Editing an antibody Fv against a Streptomyces helix-turn-helix protein

The target is a helix-turn-helix domain-containing protein from Streptomyces, possibly just one domain of it.

Target sequence: MSGWIRQLRLERAREQLADPARSDVPVHLVAVRAGFEHHPVFTRAFRSAYGMSARDYRRRALLQETGTDRQTTVDSASTRRRPLPGG

Starting Fv: VH: QVQLQQSGPELVRPGASVKISCKASGYDITKGETNWVKQRPGQGLEWIGWILPRLDEIKYNEKFKGKATLTVDKSSSTAFMQLSSLTSEDSAVYFCATGTKRDGHYWGQGTTVTVSS VL: DIVMTQAAFSNPVTLGTSASISCRSSKSVVFINGINLLYWYLQRPGQSPQLLIYRASNRASGVPDRFSGSGSGTDFALRISRVEAEDVGVYYCGQDLESTLTFGTGTKLELK

Structure prediction before any mutation:
């Protein structure tokens, strides 16, 4: 899978994990729906891209500790290996 | 306003179990998480675990797996922690608290558990 | 698990002067949006812990502006200007990055 396509799929998964309406969808199904056929590949890719597991991210997102805050956000290249896909 | 009201003090024998309640008001206990924290006399805070009903998830500190069991009763807006196979090491004050969201990290008043023979 | 390190005692302070309490984590507590998932609590004698600072630098509702948090990554500080008698107690830092909440061992604020 190309790095570009992988990043797009990871971002789609991340957005769905943050959606309260999908909180009852298992993480592995979110991954499949985002285009990952193999859960271990998704698990490693998500952690590599975002620095935490998809499960930890979902918990944090649903507790309203993600990007909806007006706090300064440090989105530096030093914390990521690849840029996020454009919105 | 959010309030967490815990059940009263417990005096129990070694080997027994105890179930501590944490009743929430002004807060939907099923949409947030409930944390449980142990504090022995004169000591610091030790996280036991959290329960997050919205995700059907529970996370325990490894030290407390098999010791603590976390549940929530939606109809009474009450979280529970059961402690099993009690020893003197379990004598402590136990707190419930909401999750660490923005400006809303509220704590119950604490429940003292005393394990004695 | 992320270990949070605090000294057991602050340097004693005179009422009306400032105090500083340090906290160090064993690894970065920065979330993917750049937010430090680091929290400060005060436990006054005989009371439950009270949240003072969330996400390293934001005061919780009702907390006086003489409390301020700073730092990022692994090194954090809580500053208390114009220390008052009701500020006496134990200060804990805590983190919640990896779904395992861990606390520092607490720093007791002492008055001269």
């Amino acid at each position: 899978m190309s790095g570009w396509i992988r990043q797009l799929r990871l971002e789609r998964a991340r957005e769905q994990l943050a959606d309260p309406a999908r909180s009852d969808v298992p993480v592995h199904l979110v991954a499949v729906r985002a285009g990952f056929e193999h859960h271990p590949v998704f698990t490693r890719a998500f952690r590599s891209a975002y620095g935490m597991s998809a499960r930890d991210y979902r918990r944090r997102a649903l507790l309203q500790e993600t990007g909806t805050d007006r706090q300064t956000t440090v989105d530096s290249a030093s914390t990521r290996r690849r840029p996020l896909p454009g919105g | 306003q959010v309030q967490l009201q815990q059940s009263g003090p417990e005096l129990v024998r070694p080997g027994a179990s105890v179930k501590i309640s944490c009743k929430a008001s002004g807060y939907d206990i099923t949409k947030g998480e409930t944390n449980w924290v142990k504090q022995r006399p004169g000591q610091g805070l030790e996280w036991i675990g959290w329960i997050l009903p919205r995700l059907d998830e529970i996370k325990y500190n490894e030290k407390f797996k098999g010791k603590a069991t976390l549940t929530v009763d939606k109809s009474s807006s009450t979280a529970f922690m059961q402690l099993s196979s009690l020893t003197s090491e379990d004598s402590a004050v136990y707190f419930c608290a909401t999750g660490t969201k923005r400006d809303g990290h509220y704590w119950g008043q604490g429940t003292t558990v005393t394990v004695s023979s | 698990d992320i270990v949070m390190t605090q000294a057991a005692f602050s340097n004693p302070v005179t009422l009306g002067t400032s105090a500083s309490i340090s906290c160090r984590s064993s690894k970065s507590v920065v979330f993917i949006n750049g937010i430090n998932l680091l929290y400060w609590y005060l436990q006054r004698p005989g009371q439950s812990p009270q949240l003072l600072i969330y996400r390293a630098s934001n005061r919780a509702s009702g907390v006086p502006d003489r409390f301020s948090g700073s730092g990022s990554g692994t090194d954090f500080a809580l500053r208390i200007s114009r220390v008052e008698a009701e500020d006496v107690g134990v200060y804990y830092c805590g983190q919640d990055l990896e779904s395992t909440l861990t606390f520092g061992t607490g720093t007791k604020l002492e008055l001269k």

The site centres on the target helix carrying D56, Y57, R59 and R60, with Y50 and M52 before it and a loop containing E65 after it. Binder residues are marked HC or LC for heavy or light chain, unmarked residues are the target's, and numbering is sequential along each chain. Every structure and outcome here is computed, and none has been measured.

At the start, HC E33 and LC D96 form salt bridges with R59, and LC D96 also pairs with R60. HC W50 lies against R59, LC S99 hydrogen-bonds to D56, and LC F31 and LC I32 together cover Y50, M52 and Y57. Each candidate is made from, and compared with, the best design so far, called the reference.

1. With HC H105R and LC L37V, predicted affinity is higher, and this candidate becomes the reference. HC 105 has no steady contact before or after, and the smaller LC valine still rests on R60. The pose shifts: LC F31 trades T66 for A61, LC E98 gains a backbone hydrogen bond to R59, and LC Y39 loses its bond to E65. The gain may come from this reseating, but neither edit can be credited alone.

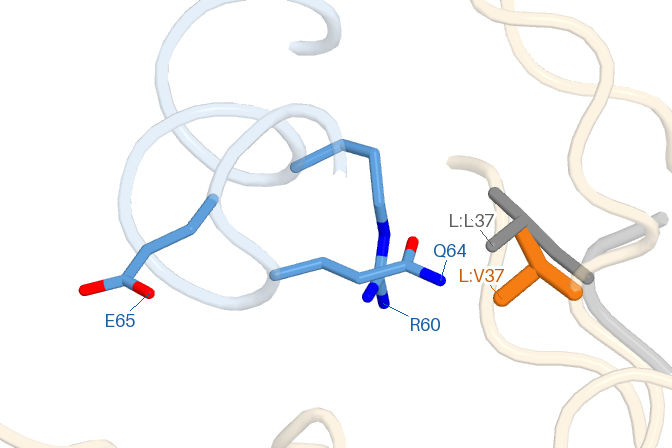
LC L37V beside R60, Q64 and E65, with the old side chain gray, the new one orange and target residues blue. Only one of the repeated predictions is pictured each time, with dashes for its possible hydrogen bonds; the discussion ignores those that don't recur across predictions.

2. HC R102P with LC I32L is predicted to be harmful. HC 102 only grazes the target in either form. The LC leucine keeps Y50 but misses Y57, which isoleucine reached, and LC L97 comes off M52 as the pose moves. Thinner coverage of this hydrophobic patch is a plausible cause.

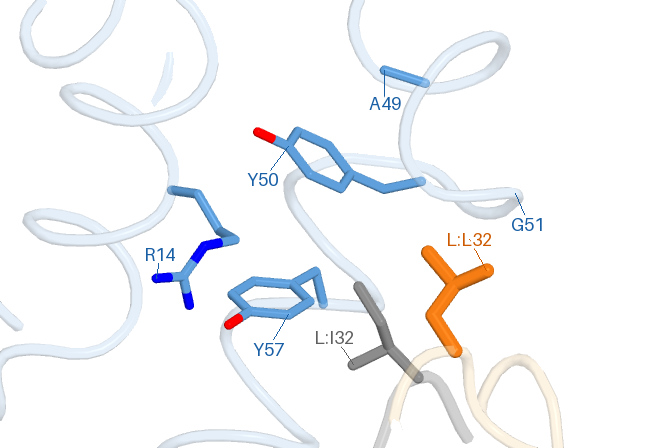
LC I32L with Y50, G51 and Y57.

3. Combining HC L55E and LC L97I makes predicted affinity far lower. In the reference, HC L55 lies against S23, R58 and L62, and LC L97 against M52. The candidate cannot be placed reliably, so there are no new contacts to read. Carboxylate may suit the HC site poorly, though the two edits are not separated.

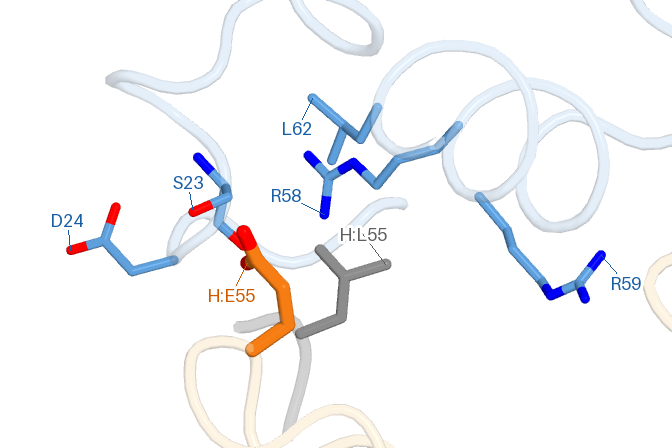
HC L55E laid onto the reference pose, near S23, D24, R58 and L62.

4. For HC L55M with HC R102A, predicted affinity is lower. Methionine keeps R58 and L62 and exchanges S23 for R59, while alanine gives up the arginine's glancing contact with D69. These modest differences do not clearly explain the loss.

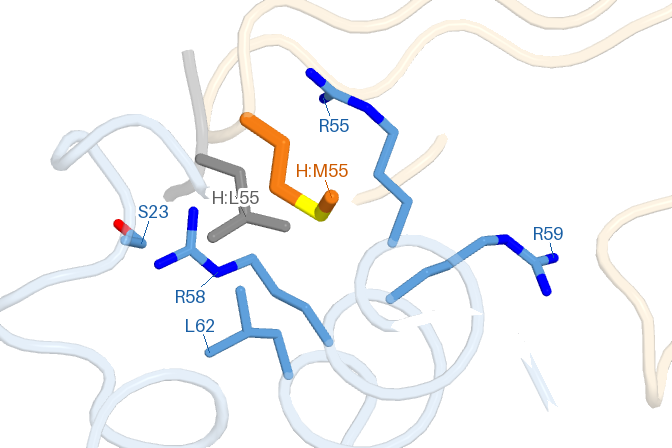
HC L55M among S23, R58, R59 and L62.

5. LC I32F and LC E98D together are predicted to be very harmful. No dependable complex emerges. Phenylalanine adds bulk where isoleucine met Y50 and Y57, and aspartate shortens an acid that sits near D56 and makes a backbone hydrogen bond to R59. Either could disturb the fit of the light chain.

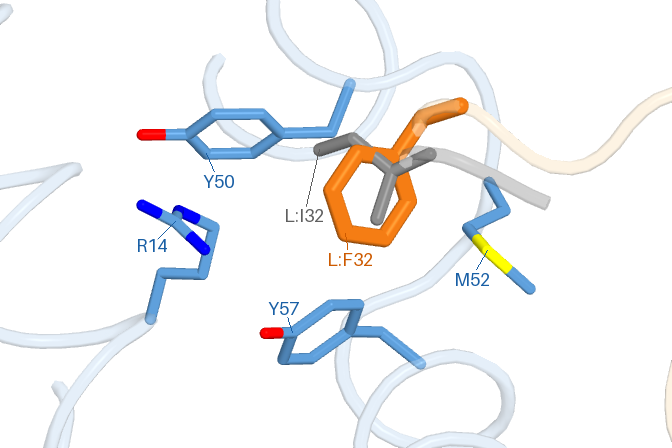
LC I32F overlaid on the reference pose, with Y50, M52 and Y57.

6. The candidate with HC R54F and HC E57P has much lower predicted affinity. HC R54 had rested on S23 and HC E57 had formed a salt bridge with target R55, but the new placement is uncertain. Proline removes that negative charge and restricts the CDR-H2 backbone, which could both matter.

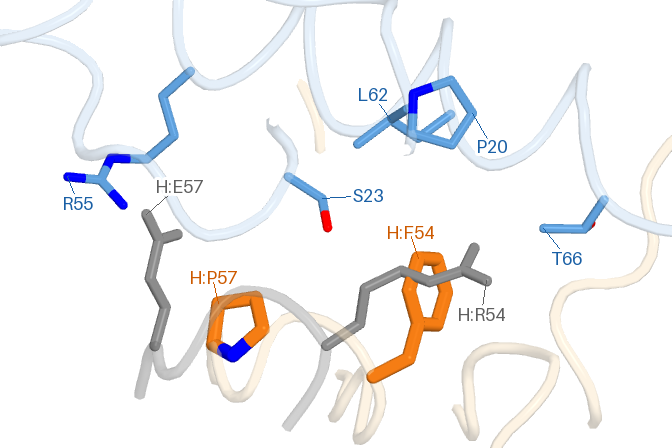
HC R54F and HC E57P with target P20, S23, R55 and L62.

7. HC R54F, now paired with LC L101P, is predicted to be harmless but no improvement, so the reference stays. The ring adds P20 and L62 to the S23 contact, while the LC proline loses a faint touch on R59. Phenylalanine is tolerated in this pairing, which points toward HC E57P as the previous candidate's problem.

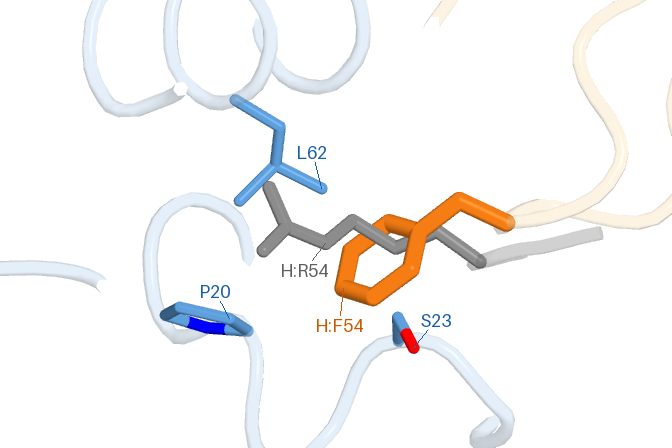
HC R54F beside P20, S23 and L62.

8. HC R102G plus LC F31Q lowers predicted affinity. The LC phenylalanine spanned M52, Y57, R60 and A61, whereas glutamine retains only M52. In the shifted pose LC I32 also leaves Y57, and LC L97 leaves M52. Since HC 102 is marginal both before and after, losing the broad aromatic surface seems the likelier cause, although glycine could also loosen CDR-H3.

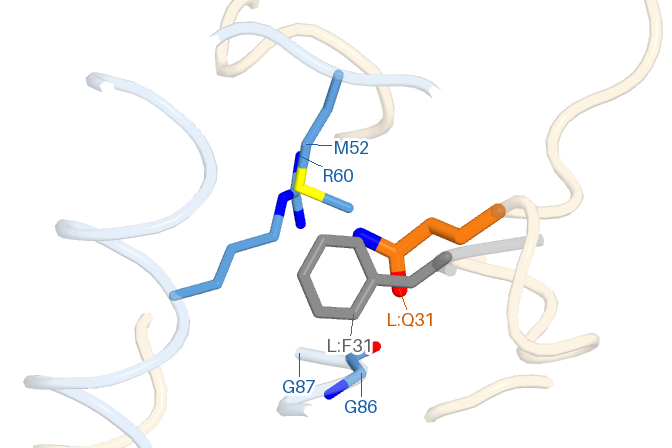
LC F31Q near M52 and R60, with the old binder laid onto the new pose.

9. HC T100I with LC S99N is predicted to be severely harmful. Both edits replace a hydroxyl-bearing residue that made a hydrogen bond, HC T100 to R60 and LC S99 to D56. The isoleucine side chain cannot form such a bond, and asparagine has a different reach. Without a trustworthy pose, either remains a possible cause.

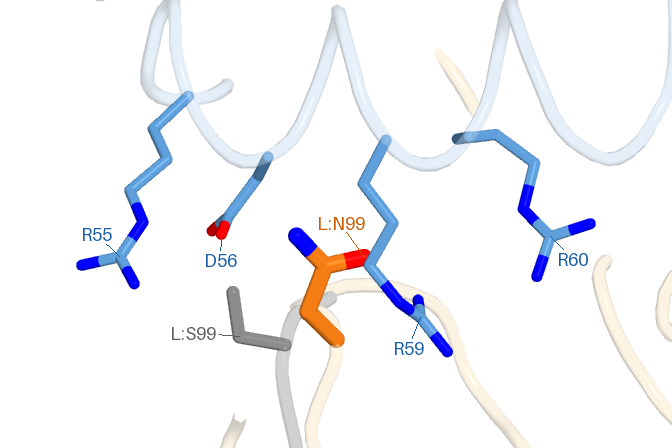
LC S99N placed on the reference pose, with D56, R59 and R60.

10. With HC L55R and LC I35D, predicted affinity is higher, and both edits carry forward. The LC aspartate hydrogen-bonds to Q64, which isoleucine had only brushed. The HC arginine keeps S23 and R58 but loses L62 and brings its positive charge close to R58, while HC E33 slips off L63. The new polar match is the easier explanation, though the pose shifts and neither edit is isolated.

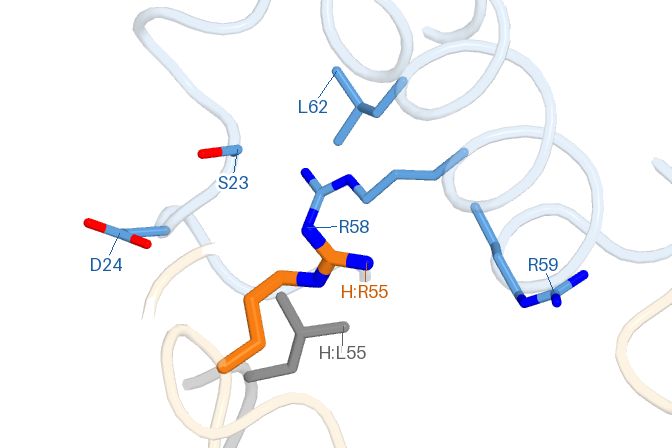
HC L55R with S23, D24, R58 and L62.

11. HC R105M and LC F31P give far lower predicted affinity, and the complex is no longer well defined. HC R105 had no lasting contact, whereas LC F31 lay across M52, Y57, R60, A61 and Q64. Proline offers much less surface, so the result fits a need for the aromatic ring there.

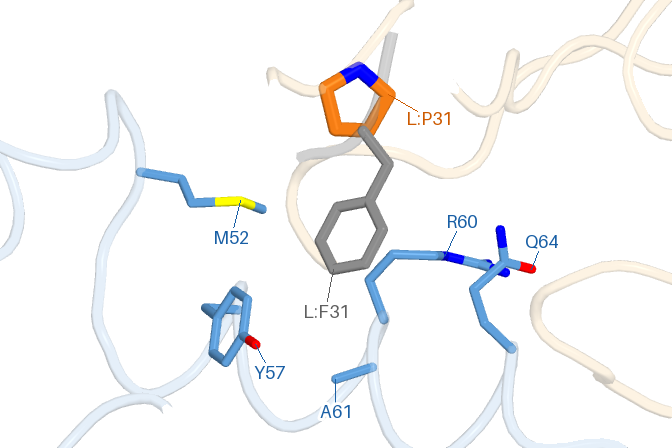
LC F31P on the reference pose, with M52, Y57, R60, A61 and Q64.

12. HC R102D with LC I32P is predicted to be helpful and gives the new reference. Where the HC arginine leaned on Q64, aspartate forms a salt bridge with R60 and a backbone-to-backbone hydrogen bond with L63. The LC proline keeps Y57 and exchanges Y50 for M52, and LC Y39 gains a hydrogen bond to R60 as the pose adjusts. Better charge pairing and continued coverage of the hydrophobic patch may both contribute.

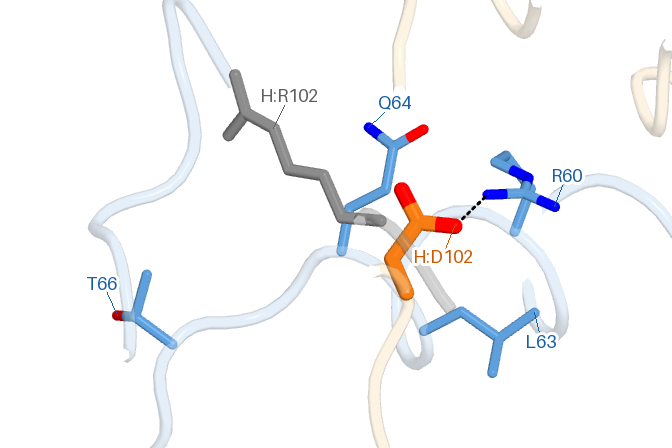
HC R102D with R60, L63, Q64 and T66.

13. For LC F31R with LC N58D, predicted affinity is far lower. No reliable arrangement is found. LC N58 had no steady hold on the target, so suspicion falls on the arginine, which would replace the ring with a positive charge over M52 and Y57 and next to R60.

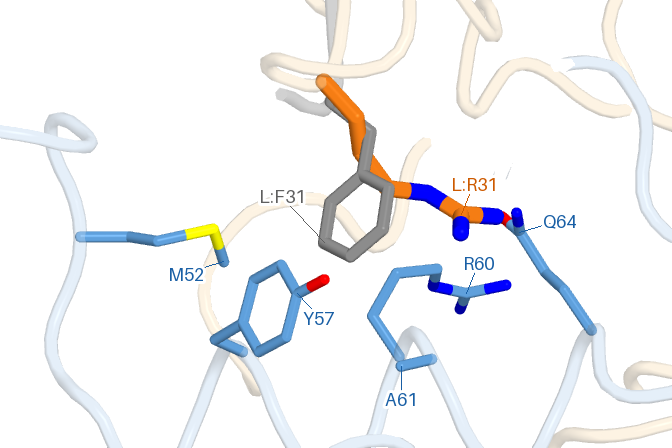
LC F31R superposed on the reference pose, near M52, Y57 and R60.

14. HC K101R together with LC S99N is predicted to be very harmful, leaving the pose unresolved. HC K101 had held E65 by a salt bridge and a hydrogen bond to its backbone, and LC S99 had bonded to D56 while touching R59. LC S99N has now appeared in two large losses, which implicates it without clearing the HC edit.

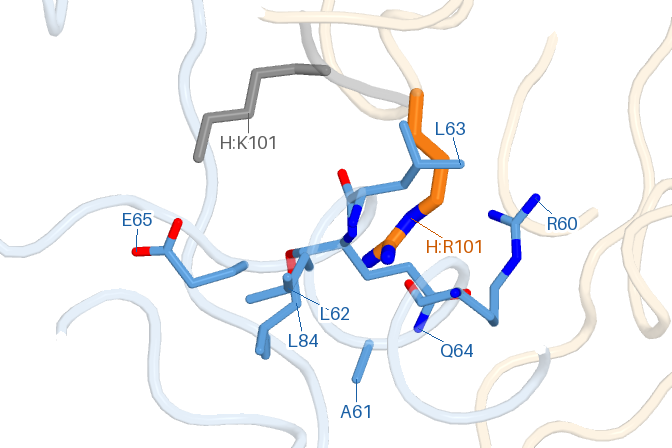
HC K101R laid onto the reference pose, with R60, L63, Q64 and E65.

15. HC K101N and LC R55T lower predicted affinity. The HC asparagine rests on G67 in place of the lysine's bonds to E65. The LC threonine loses the arginine's contact with Q64 and just skims R60. Both shorter, neutral side chains let go of the same target loop segment, which probably accounts for the decline.

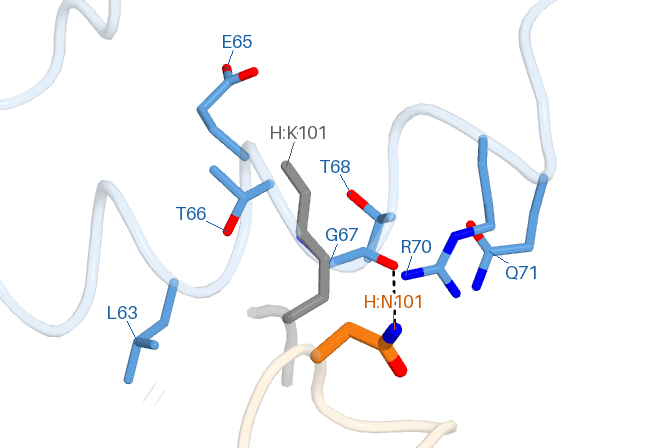
HC K101N near E65, T66 and G67.

16. With HC D102E and LC S99V, predicted affinity is much lower. The candidate has no convincing placement, so only the old contacts can guide us. Glutamate keeps the charge but may overshoot the aspartate's fit to R60, and valine has no hydroxyl to offer D56. Once again, a large loss accompanies replacement of LC S99.

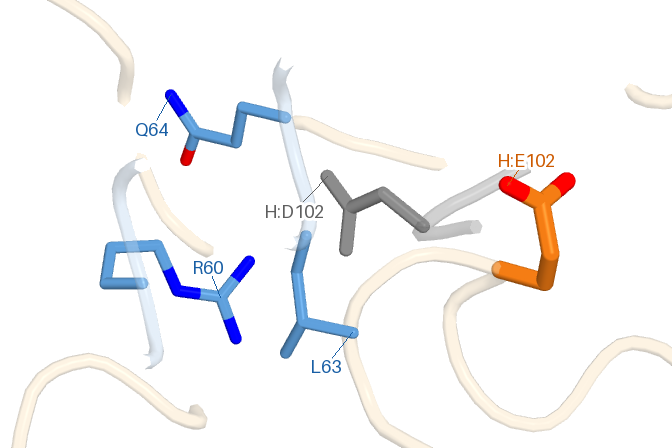
HC D102E set on the reference pose, beside R60, L63 and Q64.

17. HC G32V with LC L97I is predicted to be helpful, and both edits are kept. The HC valine reaches T66, where glycine had no stable contact, and the LC isoleucine settles against M52, which leucine only grazed in this reference. As the pose shifts, HC Y27 also meets T66, and HC T100 contacts Q64 and hydrogen-bonds to E65. LC L97I was also in candidate 3, so that loss probably reflects its partner edit or the earlier background.

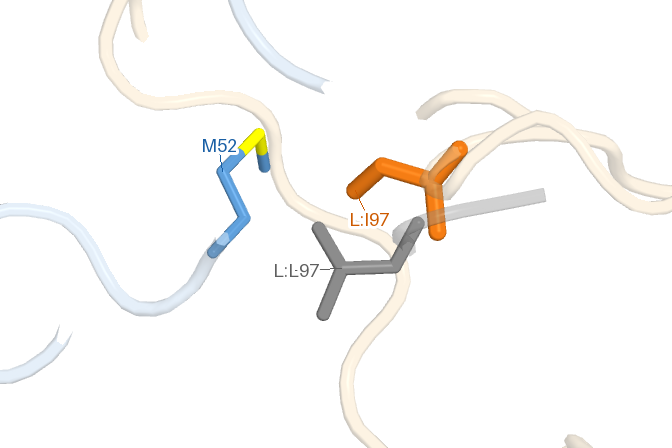
LC L97I beside M52.

Candidate 17 is the best design overall, with predicted affinity far higher than at the start and a confidently modelled interface. It carries HC G32V, HC L55R, HC R102D and HC H105R, with LC I32P, LC I35D, LC L37V and LC L97I.

Final Fv: VH: QVQLQQSGPELVRPGASVKISCKASGYDITKVETNWVKQRPGQGLEWIGWILPRRDEIKYNEKFKGKATLTVDKSSSTAFMQLSSLTSEDSAVYFCATGTKDDGRYWGQGTTVTVSS VL: DIVMTQAAFSNPVTLGTSASISCRSSKSVVFPNGDNVLYWYLQRPGQSPQLLIYRASNRASGVPDRFSGSGSGTDFALRISRVEAEDVGVYYCGQDIESTLTFGTGTKLELK

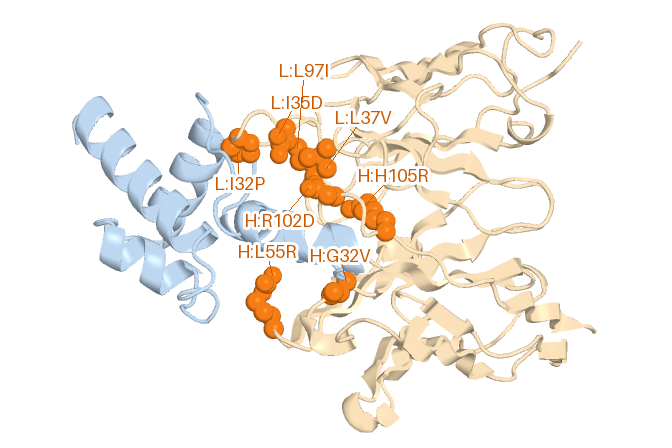
The whole final complex, with the target pale blue, the binder pale orange and side chains that differ from the start as orange spheres.

At the central helix, the predictions favor acidic and polar partners for the target's arginines: HC E33 for R59, LC D96 for both R59 and R60, and LC Y39 for R60. HC W50 and LC V37 supply nonpolar surface alongside, and a small hydroxyl at LC 99 suits D56. Over Y50, M52 and Y57, they favor an aromatic ring at LC 31, compact proline at LC 32 and an aliphatic residue at LC 97, with LC E98 pairing with R47 nearby.

Along the L63 to T66 loop, the predictions favor hydrogen bonds from CDR-H3, including threonine at HC 100 and lysine at HC 101, and packing around T66 from HC Y27, HC V32 and HC Y106. Aspartate at HC 102 belongs to the favored design, but there it makes a backbone hydrogen bond to E65 and no longer pairs with R60, so charge matching alone is an incomplete guide.

The changes to avoid, on these predictions, are replacing LC F31 with a polar residue or proline, removing the hydroxyl at LC 99, altering HC T100 or HC K101, and probably putting proline at HC 57. Because the edits always came in pairs, each of these single-position preferences remains an inference.